Researcher: The site on this DUF1508 domain-containing protein sets a strand beside a helix, with greasy and polar side chains intermixed. How can a nanobody cover the greasy ones while satisfying the polar groups it buries?

The target is: MAAGKKFATIENHETNRRATCHYSSEWGEFTVRFFKGTEHQAGADYKTTDRVDALNTATHWSNEHGR

The starting nanobody is: QVQLQESGGGLVAAGGSLRLSCAASGNVSSINVMGWYRQAPGKERELVASIFNSGVLLYADSVKGRFTISRDNAKNTVYLAMASLKPEDTAVYYCAAEDSGYGYGLYYPDPPPAYWGQGTQVTVSS

Here is the predicted structure of the unmutated complex.
């Protein structure tokens, strides 16, 4: 299932983590994609119907250090 | 209470640059995130960029790569450096802030952030 249109990028240069938030109007669904540097963490995509949940998840992940 | 004062708006040609400033005063130690919204005529207000106390940066996709948010902690001031401006960037830009702990962030307008500036007009001519 396609992640939809990207609407936000969350970055933390101290942790070298980044997340992108996407919305699919076709499916009514948000997708968060996670990156360590430039490397997409395939298989870890997070899906939700709640925009705030998507943005909070992206922000929280971007603040975490090497787990 | 927190007061937010924007400056730096104006008229600029397409392809040009501007830097907006937002100075925070009052009980600033309670602020956990500051950022910028914008509202064009006839459109809904949208989040442009945010900077969290933790160092997390958030950018709307429409501005990623062209705008840079930054902070001067000594001055309690957040900046929005806008480059490669397009007519579509024309809007009133509002500084906003949210205090620690209670869920509302600068992620969307409902519920709105706790603190807002008065807004500064940015007009990009074609």
């Amino acid at each position: 299932m396609a992640a939809g249109k990207k609407f936000a990028t969350i970055e933390n240069h101290e942790t070298n983590r980044r997340a992108t938030c996407h919305y699919s109007s076709e499916w009514g669904e948000f997708t968060v994609r996670f990156f360590k540097g430039t490397e997409h963490q395939a298989g870890a995509d997070y899906k939700t119907t709640d925009r705030v949940d998507a943005l909070n998840t992206a922000t929280h992940w971007s603040n975490e250090h090497g787990r | 209470q927190v007061q937010l004062q924007e400056s730096g708006g104006g008229l600029v040609a397409a392809g040009g640059s501007l830097r907006l400033s937002c100075a925070a005063s009052g009980n600033v130690s309670s602020i956990n995130v500051m950022g910028w919204y914008r509202q064009a005529p006839g459109k809904e207000r949208e989040l442009v960029a945010s900077i969290f106390n933790s160092g997390v940066l958030l950018y709307a996709d429409s501005v990623k790569g062209r705008f840079t948010i930054s902070r001067d902690n000594a001055k309690n001031t957040v900046y929005l450096a806008m480059a490669s401006l397009k007519p579509e960037d024309t809007a009133v830009y509002y500084c906003a802030a949210e205090d620690s702990g209670y869920g509302y962030g600068l992620y969307y307008p409902d519920p709105p952030p706790a603190y807002w500036g008065q807004g500064t007009q940015v007009t990009v001519s074609s």

Modeller: All structures and binding effects here are computed, with no measurement behind them. Numbering is sequential along each chain, rather than by antibody convention. The binder's CDR2 and adjoining framework pair with the target's strand, while CDR2 and CDR3 side chains meet its helix. Each variant is made from, and compared with, the incumbent, the best design so far.

Researcher: Is binding impaired by Y59V, in CDR2?

Modeller: Yes, severely, by prediction. Tyr59 pairs its backbone with target Thr9, and the valine variant cannot be placed reliably. Valine keeps those backbone groups, so the ring may help support the pairing.

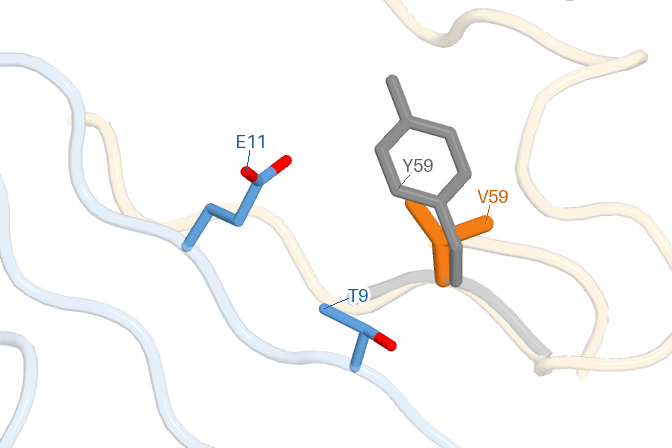
Y59V near target Thr9 and Glu11, with the old side chain gray, the new one orange and target residues blue. These views use one predicted model apiece and draw its polar contacts as dashes; the text follows the consensus of the predictions, so the two can differ.

Researcher: How would you classify the effect of S54A with L57F, both in CDR2?

Modeller: Predicted binding is greatly decreased. Ser54 hydrogen-bonds to target Asn63, and Leu57 pairs its backbone with target Glu11. The variant's placement is uncertain, and either the missing hydroxyl or the added ring could be responsible.

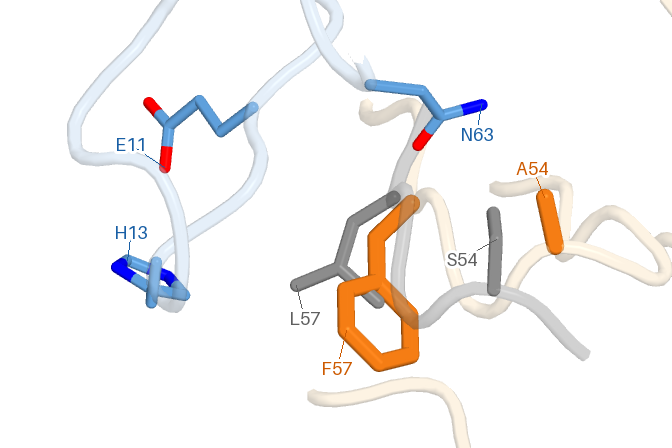
S54A and L57F with target Glu11, His13 and Asn63.

Researcher: Is the interaction likely to be reinforced by V56T, in CDR2?

Modeller: Yes, likely reinforced, and this becomes the incumbent. Val56 rests against target Asn12 and Thr59. Threonine has a similar shape but offers a hydroxyl, which hydrogen-bonds to target Asn12 and Asn63. The binder's Ser54 also gains a backbone hydrogen bond to that Asn12. A polar group apparently suits these amides better than a methyl.

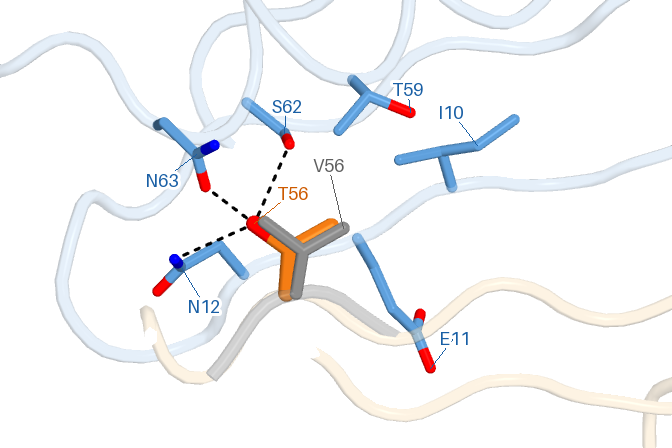
V56T among target Asn12, Thr59, Ser62 and Asn63.

Researcher: Should I prioritize G101S with L106I, in CDR3?

Modeller: No particular reason; predicted binding is about the same. Neither position holds a lasting contact with the target, before or after.

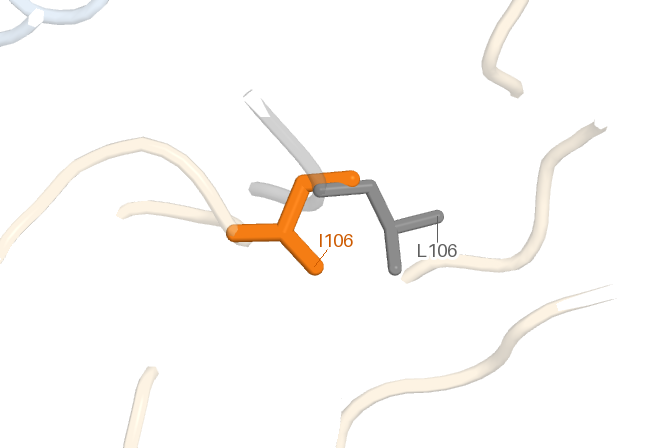
L106I, with no target residue near enough to draw.

Researcher: Is binding impaired by Y107F with P111V, in CDR3?

Modeller: No, it's predicted to be roughly preserved, so the incumbent stays. Tyr107 lies against target Leu55 and Asn56 and hydrogen-bonds to target Thr59; phenylalanine keeps only the Leu55 contact. Position 111 engages nothing either way. The hydroxyl looks dispensable, unless the mutations offset each other.

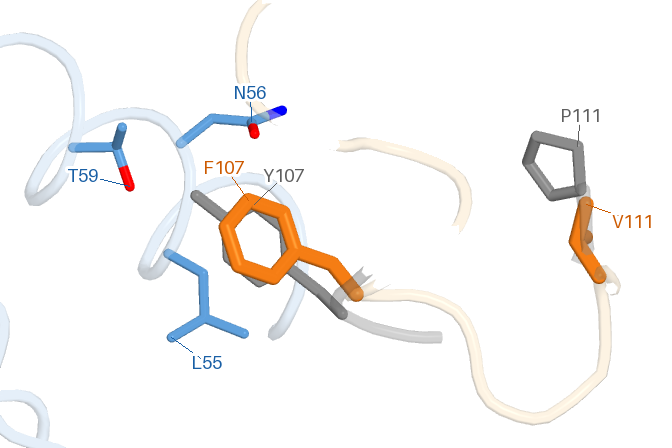
Y107F and P111V with target Leu55, Asn56 and Thr59.

Researcher: How would you classify G101S alone?

Modeller: Essentially unchanged in predicted binding. Serine, like glycine, makes no persistent target contact. The binder's Tyr107 picks up target Val52, without evident benefit.

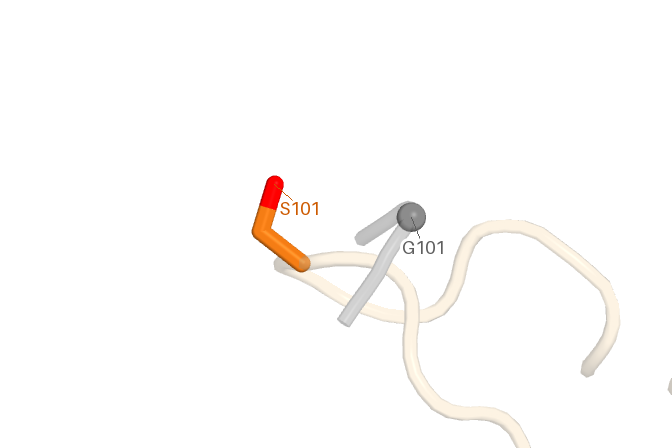
G101S, with the old binder overlaid on the new pose and no target residue near enough to draw.

Researcher: Is P109G, in CDR3, likely to reinforce the interaction?

Modeller: No, it's likely undermined. Neither residue engages the target, so contacts don't explain this. Replacing rigid proline with flexible glycine may loosen the loop carrying the binder's Tyr107 and Tyr108.

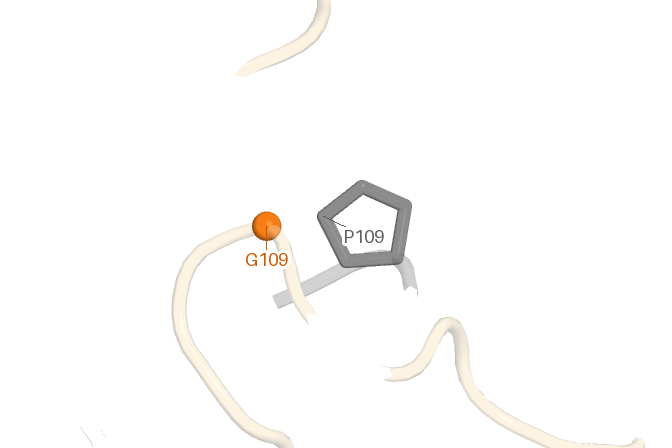
P109G, with the old binder overlaid on the new pose and no target residue near enough to draw.

Researcher: Should I prioritize D99S with L106I, in CDR3?

Modeller: No, deprioritize it; predicted binding falls sharply. Neither original residue holds on to the target, yet the variant has no dependable binding mode. L106I was tolerated earlier, so Asp99 may help organize the loop, though D99S is not tested alone.

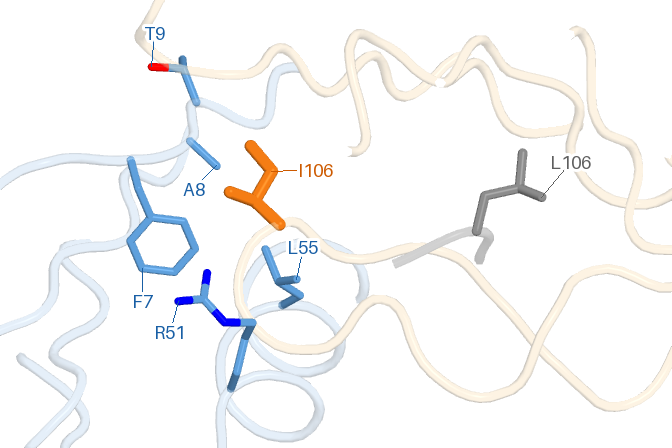
L106I, with the variant overlaid on the earlier pose, near target Phe7, Ala8, Thr9, Arg51 and Leu55.

Researcher: Is binding impaired by L57N, in CDR2?

Modeller: Yes, it's predicted to be badly impaired. In the incumbent, Leu57 both pairs with target Glu11 and leans against it. With asparagine, the complex becomes uncertain. Leucine's nonpolar shape may fit here, and asparagine generally favors strands less.

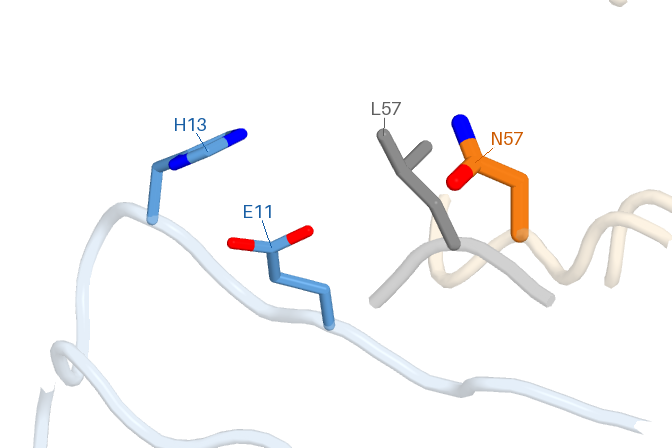
L57N beside target Glu11 and His13.

Researcher: How would you classify G55R, in CDR2?

Modeller: Predicted binding is decreased. Gly55 only grazes target Glu11 and Asn12, whereas arginine reaches target Glu14 and forms a salt bridge. The binder's Phe52 and Tyr107 gain contacts too. However, its Ser54 loses the hydrogen bonds to target Asn12 and Asn63, and its Leu57 stops leaning on target Glu11. The new charge pair seems not to repay that disruption.

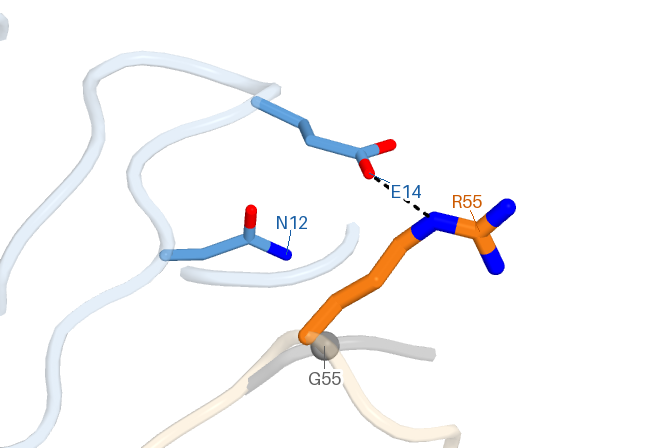
G55R with target Asn12 and Glu14.

Researcher: Is the interaction likely to be reinforced by L58F in CDR2 with Y107F in CDR3?

Modeller: Yes, likely strongly reinforced. Both join Thr56 in the new incumbent. Leu58 contacts only target Ile10, while phenylalanine spans target Ala8, Ile10 and Leu55, a hydrophobic patch joining strand and helix. Phe107 gives up tyrosine's contacts with target Asn56 and Thr59 and sits against target Val52 and Leu55. Fuller coverage of this patch plausibly explains the gain, but neither mutation is tested alone.

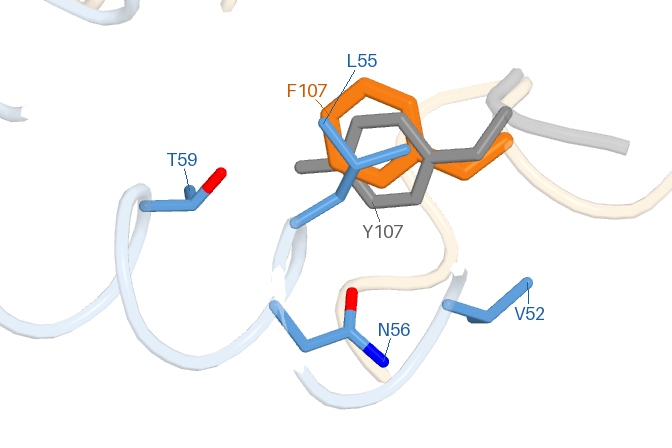
Y107F against target Val52, Leu55, Asn56 and Thr59.

Researcher: Should I prioritize L57Y, in CDR2?

Modeller: No; expected binding drops steeply. Leucine's pairing and packing with target Glu11 give way to an unresolved complex. Since the smaller asparagine also fares poorly, leucine's particular fit probably matters more than size alone.

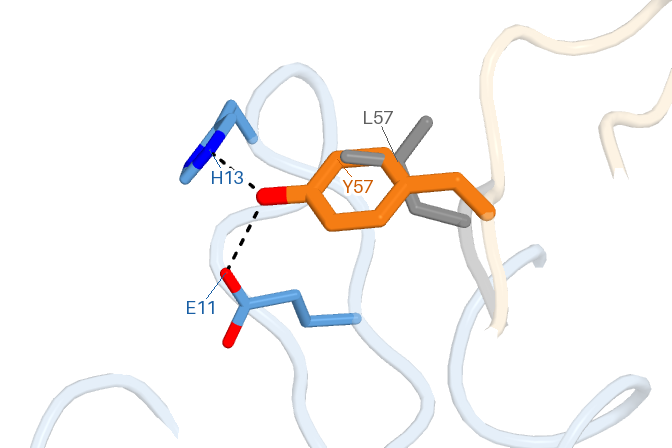
L57Y beside target Glu11 and His13.

Researcher: Is binding impaired by Y104F, in CDR3?

Modeller: Yes, heavily, in the prediction. Tyr104 merely brushes target Asn56, yet removing its hydroxyl leaves no trustworthy placement. So faint a contact doesn't explain the loss; the hydroxyl might support the loop itself.

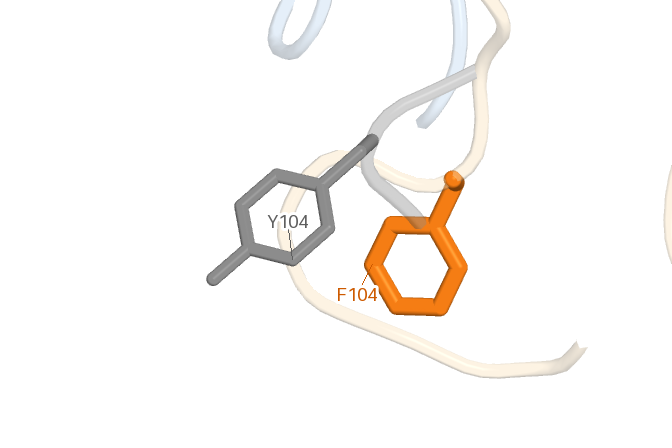
Y104F, with the variant overlaid on the earlier pose and no target residue near enough to draw.

Researcher: How would you classify T56P with F58L, in CDR2?

Modeller: Greatly decreased, as computed. Proline touches target Asn12, Thr59 and Asn63 but lacks threonine's hydrogen bonds, and leucine retreats to target Ile10 alone. The binder's Ser54 loses its bond to target Asn12 and its Tyr108 leaves target Val52, although its Tyr104 reaches target Thr59. Polar and greasy contacts suffer together, so the blame cannot be divided.

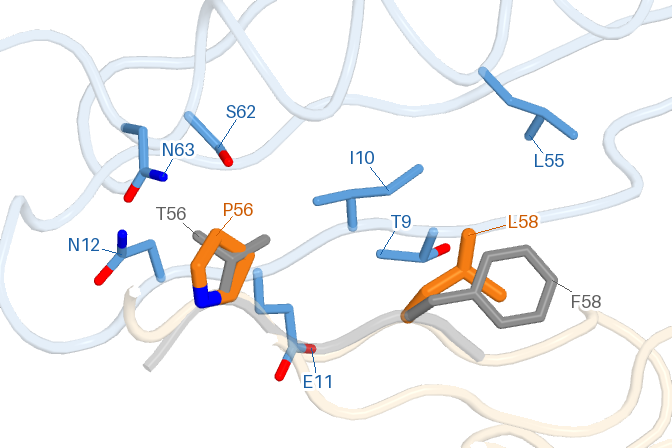
T56P and F58L with target Ile10, Asn12, Leu55 and Asn63.

Researcher: Is G55F, in CDR2, likely to reinforce the interaction?

Modeller: No, it's likely undermined severely. Glycine skims target Glu11 and Asn12, and the phenylalanine variant finds no convincing position. Taken with arginine, this suggests the turn needs glycine's small size or backbone freedom.

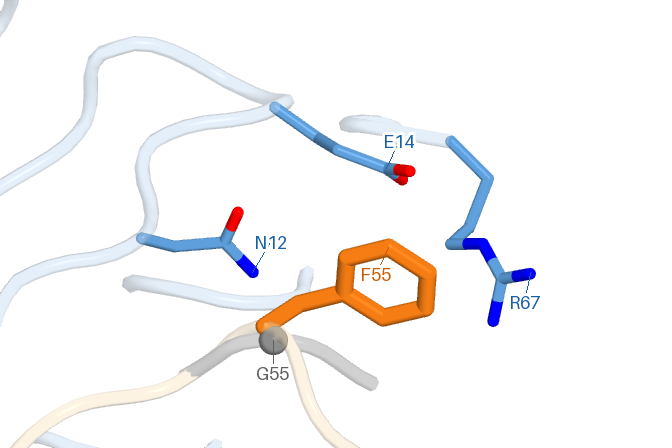
G55F near target Asn12, Glu14 and Arg67.

Researcher: Should I prioritize S54L, in CDR2?

Modeller: No; modelled binding falls a long way. Leucine keeps the backbone hydrogen bond to target Asn12 but cannot replace serine's bond to target Asn63. A new bond from the binder's Thr56 to target Ser62 apparently fails to compensate.

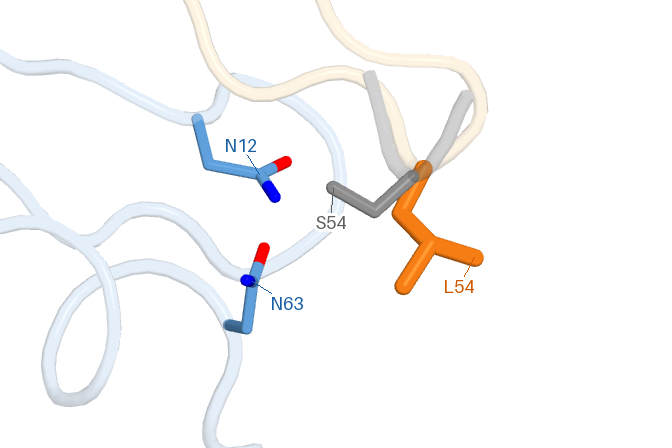
S54L with target Asn12 and Asn63.

Researcher: Is binding impaired by S54I?

Modeller: Yes, a large loss is predicted. Isoleucine also keeps the backbone bond to target Asn12, but only rests against target Asn63. The binder's Thr56 trades its bond to target Asn12 for one to target Ser62. Together with the leucine and alanine variants, this suggests that the serine hydroxyl matters.

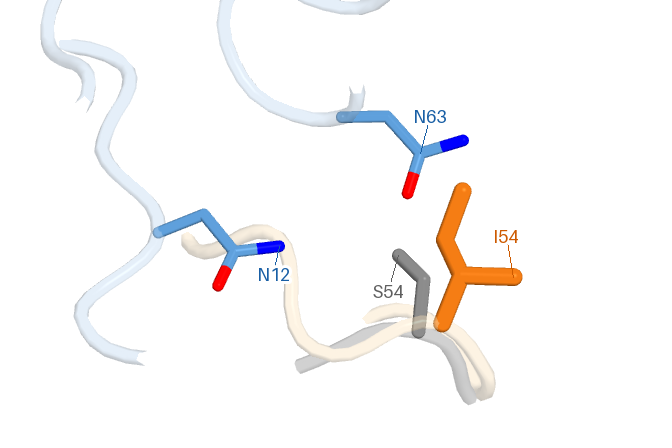
S54I with target Asn12 and Asn63.

Researcher: How would you classify F52P with Y59S, in CDR2?

Modeller: Predicted binding is sharply decreased. The binder's Phe52 covers target Thr59, and its Tyr59 pairs with target Thr9; the variant has no reliable placement. Proline could distort CDR2, and serine, like valine earlier, removes the ring at position 59, but their effects are not separated.

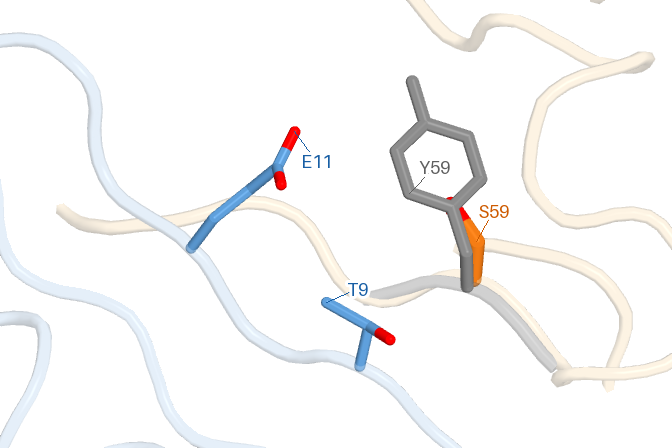
Y59S, with the variant overlaid on the earlier pose, near target Thr9 and Glu11.

Researcher: Which design comes out best?

Modeller: The one carrying V56T, L58F and Y107F. It is predicted to bind far better than the start, and its interface is modelled with confidence.

Its sequence is: QVQLQESGGGLVAAGGSLRLSCAASGNVSSINVMGWYRQAPGKERELVASIFNSGTLFYADSVKGRFTISRDNAKNTVYLAMASLKPEDTAVYYCAAEDSGYGYGLFYPDPPPAYWGQGTQVTVSS

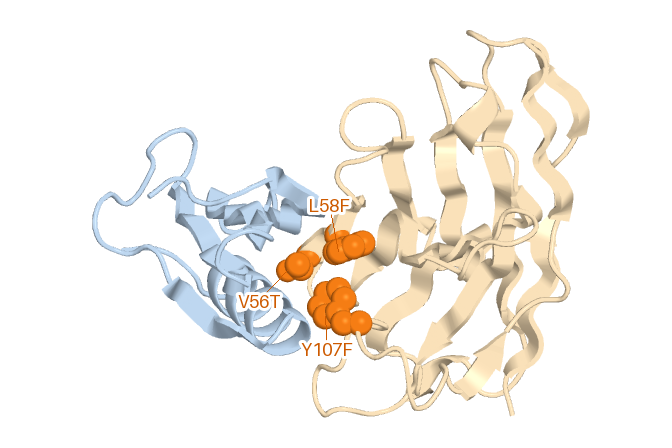
The final complex, with the target pale blue, the binder pale orange and side chains that differ from the start as orange spheres.

Researcher: What does this target want from a binder?

Modeller: The predictions favor backbone pairing along its strand, with binder Leu57, Tyr59 and Asp61 meeting target Glu11, Thr9 and Phe7. The framework's Asp61 and Lys64 add salt bridges to target Lys6 and Glu11, though neither is varied here.

Facing target Asn12 and Asn63, they favor small hydroxyl side chains, the binder's Ser54 and Thr56. Over target Ala8, Ile10, Val52 and Leu55, they favor aromatic rings, the binder's Phe58, Phe107 and Tyr108, with its Phe52 covering target Thr59.

In the binder, they argue against greasy residues at 54, bulk in place of Gly55, and replacing Leu57 or Tyr59. They also favor keeping Tyr104, Pro109 and probably Asp99, despite how little these touch the target.